# Shaping a minibinder against a GIY-YIG nuclease family protein

Covering exposed nonpolar side chains favors binding, but stripping water from nearby charges is costly unless they find new partners. This site, on a GIY-YIG nuclease family protein from Bacteroidota, posed both problems: its helices displayed tryptophans, leucine and isoleucines alongside glutamates and arginines.

The target sequence, possibly one domain of the protein: MLTKNIKWYEPTELYVLTVNEYIKFGISSNWLRRQREYEIELEGEPFTKVHSINYSYRWQAELIEQILKWRLRKWAVSGRHEWIKHLQVQNVLDCLNQIREVIEEEFDRHYHIHNYGDDRYDWYKQIANGYFYDGE

The starting 75-residue minibinder: SLEEEARRLLFNNPQFRELLERGKIEKAFKIYLLFRIFYRLLRRFFGQNDPREIYDEFLDYFAFNDFDDDDFFDQ

Co-folded model of the target and the binder:
Amino acid sequence: MLTKNIKWYEPTELYVLTVNEYIKFGISSNWLRRQREYEIELEGEPFTKVHSINYSYRWQAELIEQILKWRLRKWAVSGRHEWIKHLQVQNVLDCLNQIREVIEEEFDRHYHIHNYGDDRYDWYKQIANGYFYDGE
Amino acid sequence: SLEEEARRLLFNNPQFRELLERGKIEKAFKIYLLFRIFYRLLRRFFGQNDPREIYDEFLDYFAFNDFDDDDFFDQ
């Protein structure tokens, strides 16, 4: 389970693709590997990466992706929440930018916490004590 | 503050408290950050400030099992 914690902190790309009439967004720590997976999964259908944002840590990209799924849920393909239909690429990018405005302020606030390596256990404990005991 | 009230709703949620009691601190922290960002997004861009309404919408969409430890793979 050590590898799951390491993956939380690996550099990660949030990307946006077009595939025919669909827009697909996702995250990857290795775009070349993910690209080959798409070539197989899409059985030769062309796809284009139209946007990309690199984050230092997977958790950053993952949080944005989760909020974007929620934000675009009305246009999501049933059962495939990262697959968007009936929107333009710019509509998706505008939503992404709104989310980034909120989230990147929080990333700056937490920067020093995540740069201390194994110190993350101590700040998790402080947060838990501060928020989980009535008396704040 | 309304944000503090929203945080208390999350921290009193039985499933969230179970994560903490079982030592799933990283998963709980991810859920906490996600909720905080969700709250601020709704307030800033959707004009929604009611902590209960935001909390209820968060639970409706983000079910705590979306943060399974096995979900760190590329998508």

Every structure and outcome here came from computational prediction, and nothing was measured in a laboratory. The starting binder met the target mainly through its third helix. Each step made one or more changes to the parent, meaning the best design up to that point.

## 1. K30R

K30R, in helix 3, was predicted to leave the complex about as stable as before. Like the lysine, binder Arg30 lay against target Trp8 and formed a salt bridge with Glu62. Although the binder shifted, either long, positive side chain appeared to serve. The parent was kept.

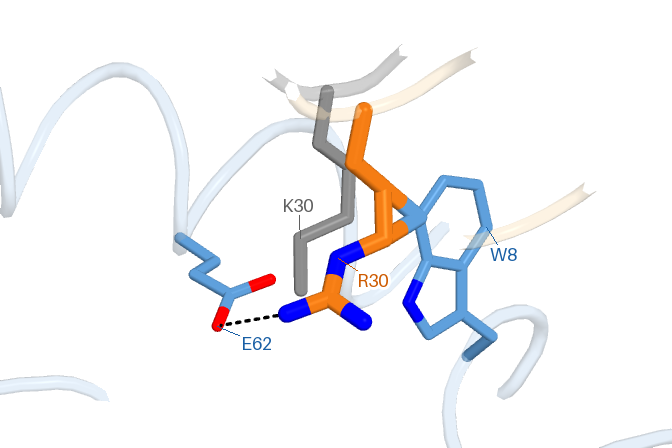
K30R is shown with target Trp8 and Glu62, with the old side chain gray, the new one orange and target residues blue. Only one of the repeated predictions is pictured each time, with dashes for its possible hydrogen bonds; a bond that most other predictions lack is treated as absent in the text.

## 2. D74Q

In the binder's tail, D74Q made little difference to predicted stability and was dropped. Binder Asp74 had hydrogen-bonded to target Ser28 and the Ser29 backbone and paired with Arg58, whereas glutamine found no lasting partner. Such polar contacts may barely repay the cost of immobilizing a loop.

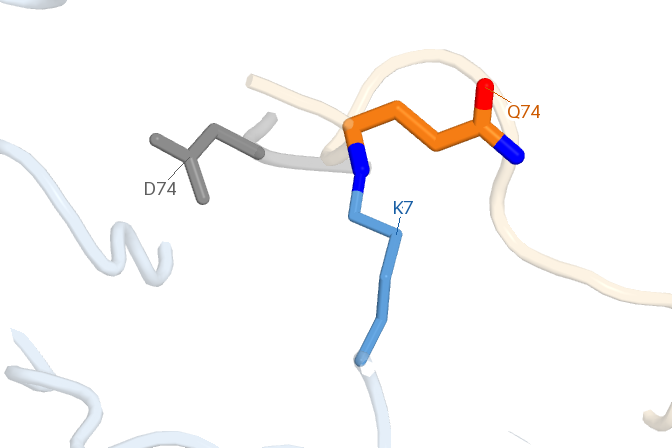
D74Q is shown near target Lys7, with the old binder laid onto the new pose.

## 3. F16V, D71Y and F72Y

Combining F16V in helix 2 with D71Y and F72Y in the tail was predicted to be neutral. Binder position 16 stayed off the target, Tyr71 only grazed it, and Tyr72 settled against target Lys7. The added contact brought no evident benefit, so the parent stayed.

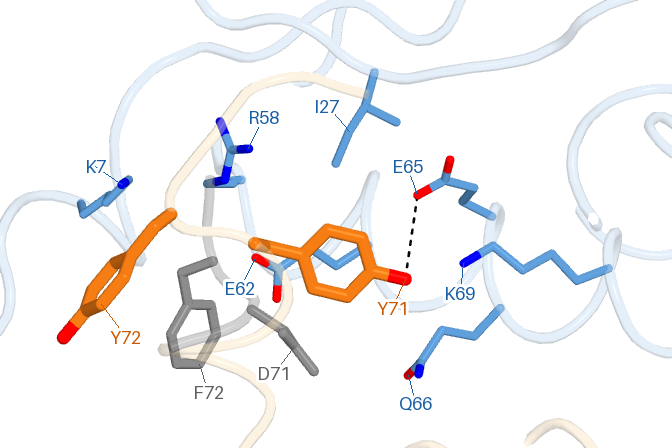
D71Y and F72Y are shown with target residues including Lys7, Arg58, Glu62 and Gln66.

## 4. I25T, L33Y and L34Q

The helix 3 changes I25T, L33Y and L34Q were predicted to destabilize the complex greatly and were discarded. Binder Ile25 had rested on target Tyr124, while the leucines had covered target Trp59, Leu63 and Ile67. The variant could not be placed reliably. Adding polar groups to this greasy face was a plausible cause, though no single change could be blamed.

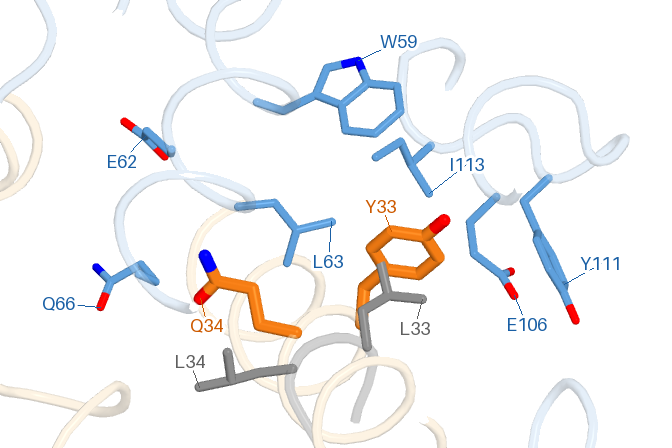
L33Y and L34Q are shown with target residues including Trp59, Glu62, Leu63 and Gln66.

## 5. L33V, F45H and F62Y

L33V and F45H in helix 3, with F62Y just beyond helix 4, brought a large predicted destabilization and were rejected. In the parent, binder Leu33 had touched target Trp59 and Leu63, binder Phe45 target Gln98 and Val102, and binder Phe62 the patch around target Trp70. Shorter or more polar replacements may have weakened this packing, but their arrangement was uncertain.

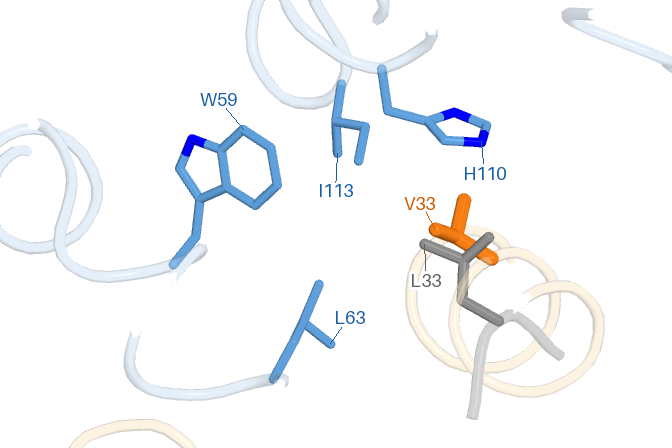
L33V is shown with target Trp59, Leu63, His110 and Ile113.

## 6. Y32K

On its own, Y32K in helix 3 was predicted to destabilize the complex severely. Binder Tyr32 had made no persistent target contact, and the variant had no dependable placement, so contacts did not explain the loss. A charge beside the nonpolar binding face may have been costly. Tyrosine stayed.

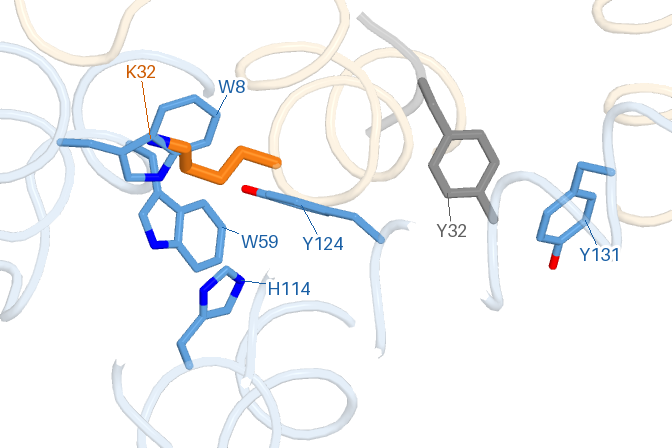
Y32K, laid onto the parent's pose, is shown with target residues including Trp8, Trp59 and Tyr124.

## 7. Y32E, L41I and F45V

Together, Y32E, L41I and F45V in helix 3 were predicted to destabilize the complex and were not kept. Binder Glu32 found no steady partner, and Ile41 lacked the leucine's contact with target Trp70. Binder Val45 only brushed target Gln98, where phenylalanine had also reached Val102. The binder shifted, and its Arg44 lost a salt bridge to target Glu101. Thinner packing or the new charge could have been responsible.

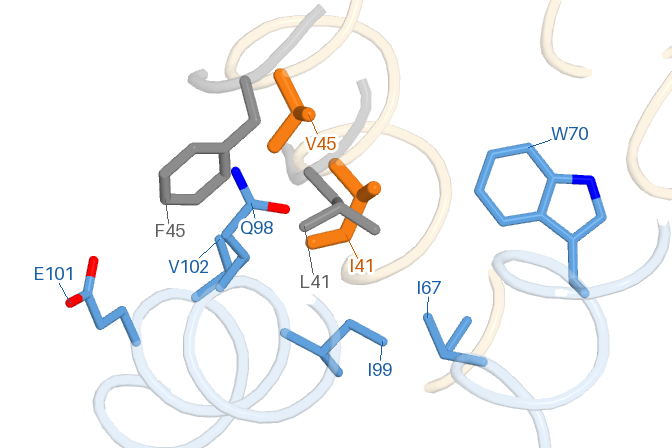
L41I and F45V are shown with target residues including Trp70, Gln98, Ile99 and Val102.

## 8. Y32F

Y32F was predicted to stabilize the complex, and this variant became the parent. Unlike the tyrosine, binder Phe32 packed against target Trp123 and Ile127. The binder shifted, bringing its Phe11 onto target Ile127 and its Phe29 onto target Trp59, while some polar contacts elsewhere were lost. Removing the hydroxyl probably made the ring easier to bury, consistent with the setbacks in variants carrying lysine or glutamate here.

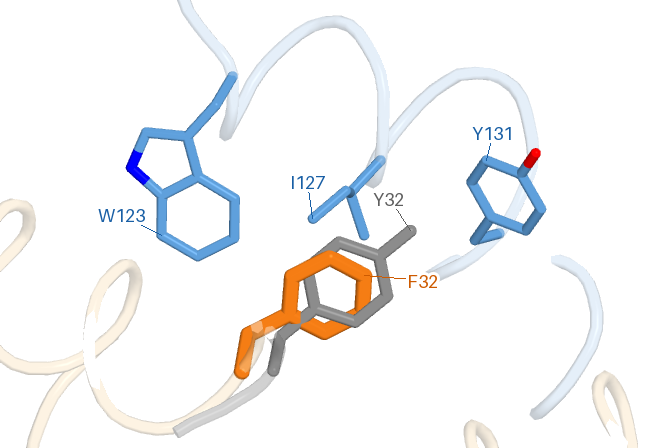
Y32F is shown with target Trp123, Ile127 and Tyr131.

## 9. I25E, F29Q and F62A

With I25E and F29Q in helix 3 and F62A in the tail, the complex was predicted to be strongly destabilized, so the parent stood. Binder Ile25 and Phe29 had covered an aromatic patch including target Trp59, Trp123 and Tyr124, and binder Phe62 had met target Trp70. No trustworthy arrangement emerged, but polar or tiny side chains probably made poor substitutes against these rings.

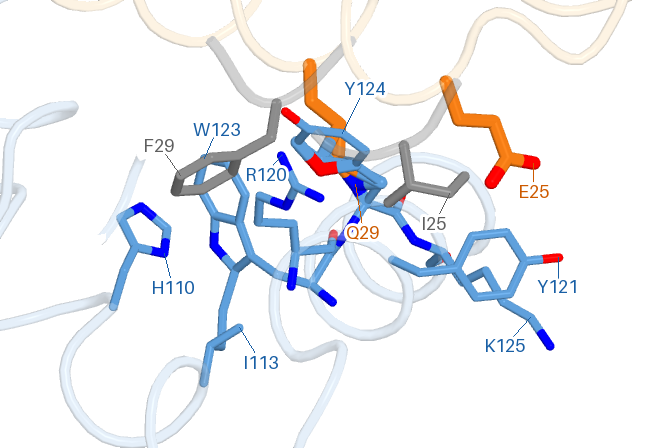
F29Q and I25E are shown with target residues including His110, Arg120, Trp123 and Tyr124.

## 10. F11Y, F45Y and F73L

F11Y in helix 1, F45Y in helix 3 and F73L in the tail were predicted to destabilize the complex sharply and were set aside. Binder Phe11 had lain on target Ile127 and binder Phe45 on target Gln98 and Val102, while binder Phe73 had hardly participated. Burying a hydroxyl at position 11 was one possible cost, but the variant's structure was too uncertain to tell.

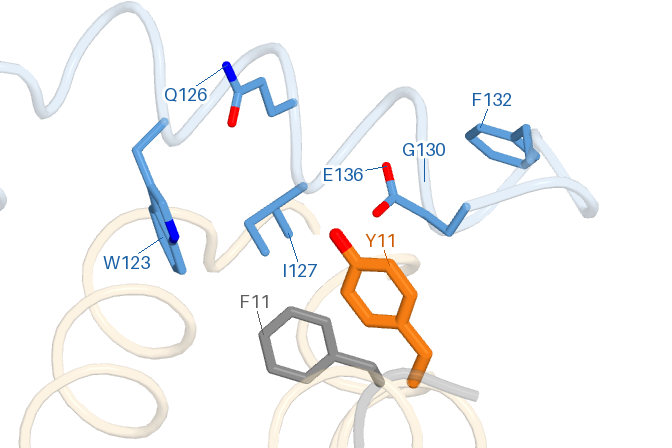
F11Y is shown with target residues including Trp123, Ile127 and Phe132.

## 11. R7D, F46E and D71S

R7D in helix 1, F46E in helix 3 and D71S in the tail produced a large predicted destabilization. Yet binder Asp7 gained a hydrogen bond to target Tyr131, and binder Glu46 traded the ring's packing on target Arg71 for a salt bridge. Binder position 71 remained unengaged. The binder also shifted, putting its Glu3 near target Glu106 and its Arg40 near target Arg109. Repulsion and lost packing may have outweighed the new bonds, and the parent was retained.

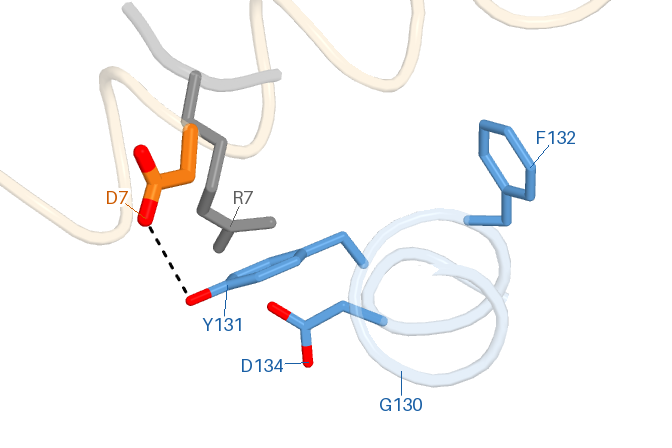
R7D is shown with target Gly130, Tyr131, Phe132 and Asp134.

## 12. L42K, F45Y and D56E

L42K and F45Y in helix 3, with D56E in helix 4, were predicted to stabilize the complex, and all were carried forward. Binder Lys42 kept the contact with target Trp70, plausibly through its hydrocarbon stem. Binder Tyr45 stayed on target Gln98 and exchanged packing on Val102 for a hydrogen bond to Glu101. Binder position 56 had no steady contact before or after. The hydrogen bond was an attractive explanation, but F45Y was never tested alone and had also appeared in the unfavorable step 10.

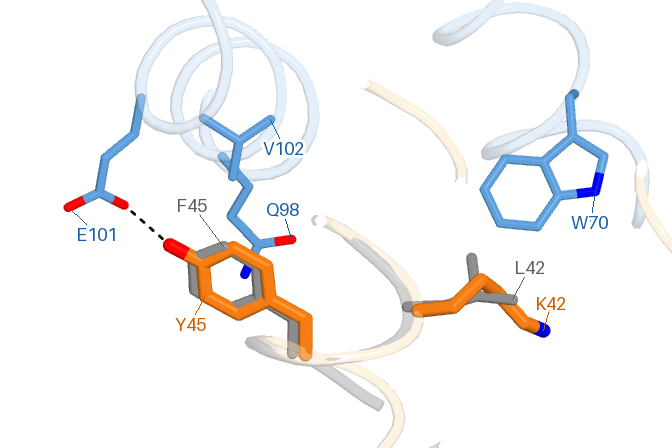
F45Y and L42K are shown with target Trp70, Gln98, Glu101 and Val102.

## 13. F29L, I37K and F73I

F29L and I37K in helix 3, plus F73I in the tail, were predicted to destabilize the complex greatly and were dropped. Binder Phe29 had sat among the target's aromatic rings, binder Ile37 had contacted target Ile67 and Ile103, and binder Phe73 had been marginal. With no reliable placement for the variant, a buried lysine charge and the lost ring at 29 both remained suspects.

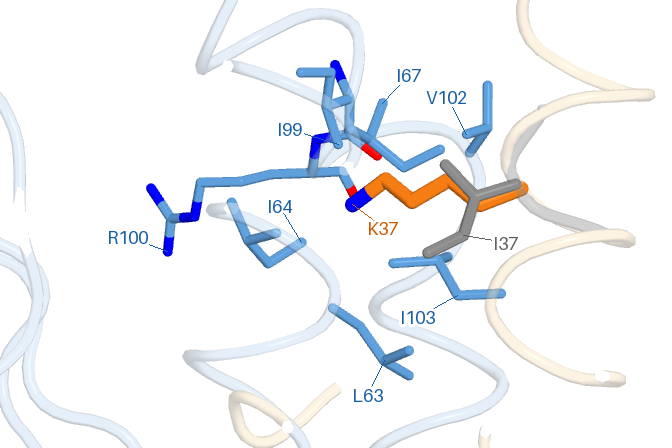
I37K, laid onto the parent's pose, is shown with target residues including Leu63, Ile67 and Ile103.

## 14. K30R

Tried on the current parent, K30R again left predicted stability essentially unchanged. Binder Arg30 kept the salt bridge to target Glu62 but leaned on Leu63 instead of Trp8, which binder Phe72 now touched. The exchange appeared even, and lysine was retained.

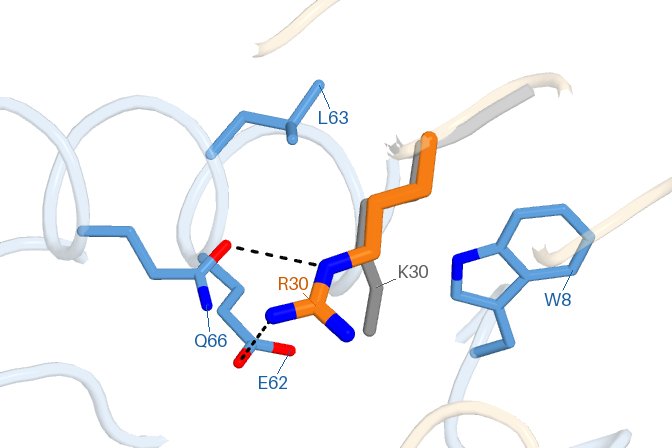
K30R is shown with target Trp8, Glu62, Leu63 and Gln66.

## 15. L2K, K30R and E53A

L2K, K30R and E53A were predicted neither to stabilize nor to destabilize the complex appreciably. Binder positions 2 and 53, in helices 1 and 4, had no lasting target contact in either form, and binder Arg30 preserved the lysine's contacts with target Trp8 and Glu62. Some packing rearranged elsewhere, but the parent stayed.

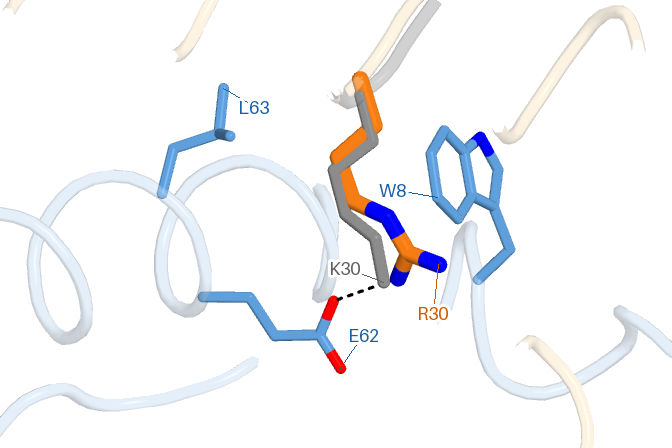
K30R is shown with target Trp8, Glu62 and Leu63.

## 16. R7L, K30R and F38L

After R7L in helix 1 and K30R and F38L in helix 3, predicted stability was about level, and the changes were not adopted. Binder Leu7 rested on target Tyr131, which arginine had only skimmed. Binder Arg30 behaved like the lysine, and binder Leu38 took over the ring's contact with target Trp70. Despite a shift of the binder, the chemistry seemed largely conserved.

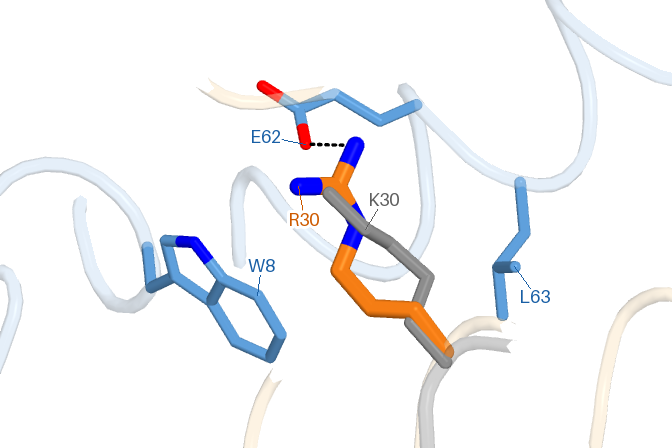
K30R is shown beside target Trp8, Glu62 and Leu63.

## What this target wants from a binder

The best design came from step 12. It carried Y32F, L42K, F45Y and D56E and was predicted to form a more stable complex than the starting design, with a confidently modelled interface.

Its sequence: SLEEEARRLLFNNPQFRELLERGKIEKAFKIFLLFRIFYRLKRRYFGQNDPREIYEEFLDYFAFNDFDDDDFFDQ

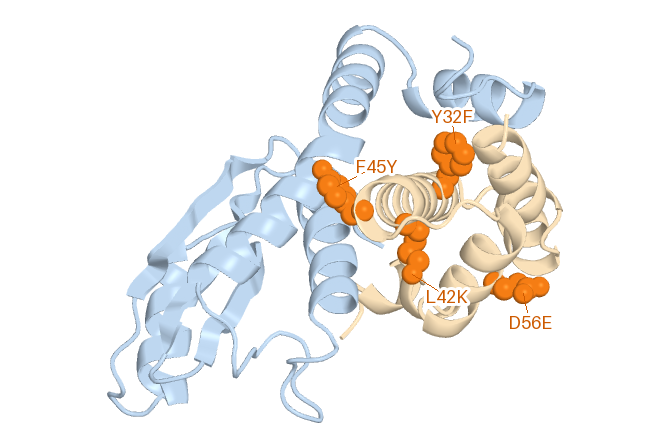
The final complex is shown with the target pale blue, the binder pale orange and side chains differing from the start as orange spheres.

The predictions favored a nonpolar face along binder helix 3. Ile25 and Phe29 covered the target's aromatic patch around Trp123, while binder Leu33, Leu34, Ile37 and Leu41 covered target Leu63, Ile67, Ile99 and Ile103. Binder Phe11, Phe46 and Phe62 extended this packing. The clearest single preference was for phenylalanine over tyrosine or lysine at binder position 32, although its direct contacts did not persist in the final model.

Around that face, the favored design paired a positive residue at binder position 30 with target Glu62, lysine and arginine serving equally, and binder Arg36 and Arg40 with target Glu106. It also placed binder Lys42 on target Trp70 and the hydroxyl of binder Tyr45 by target Glu101.

The predictions disfavored making the nonpolar face charged, more polar or much smaller, though most of that evidence came from combined changes. Extra polar bonds did not guarantee a predicted gain, and the tail contacts altered in steps 2 and 3 mattered little.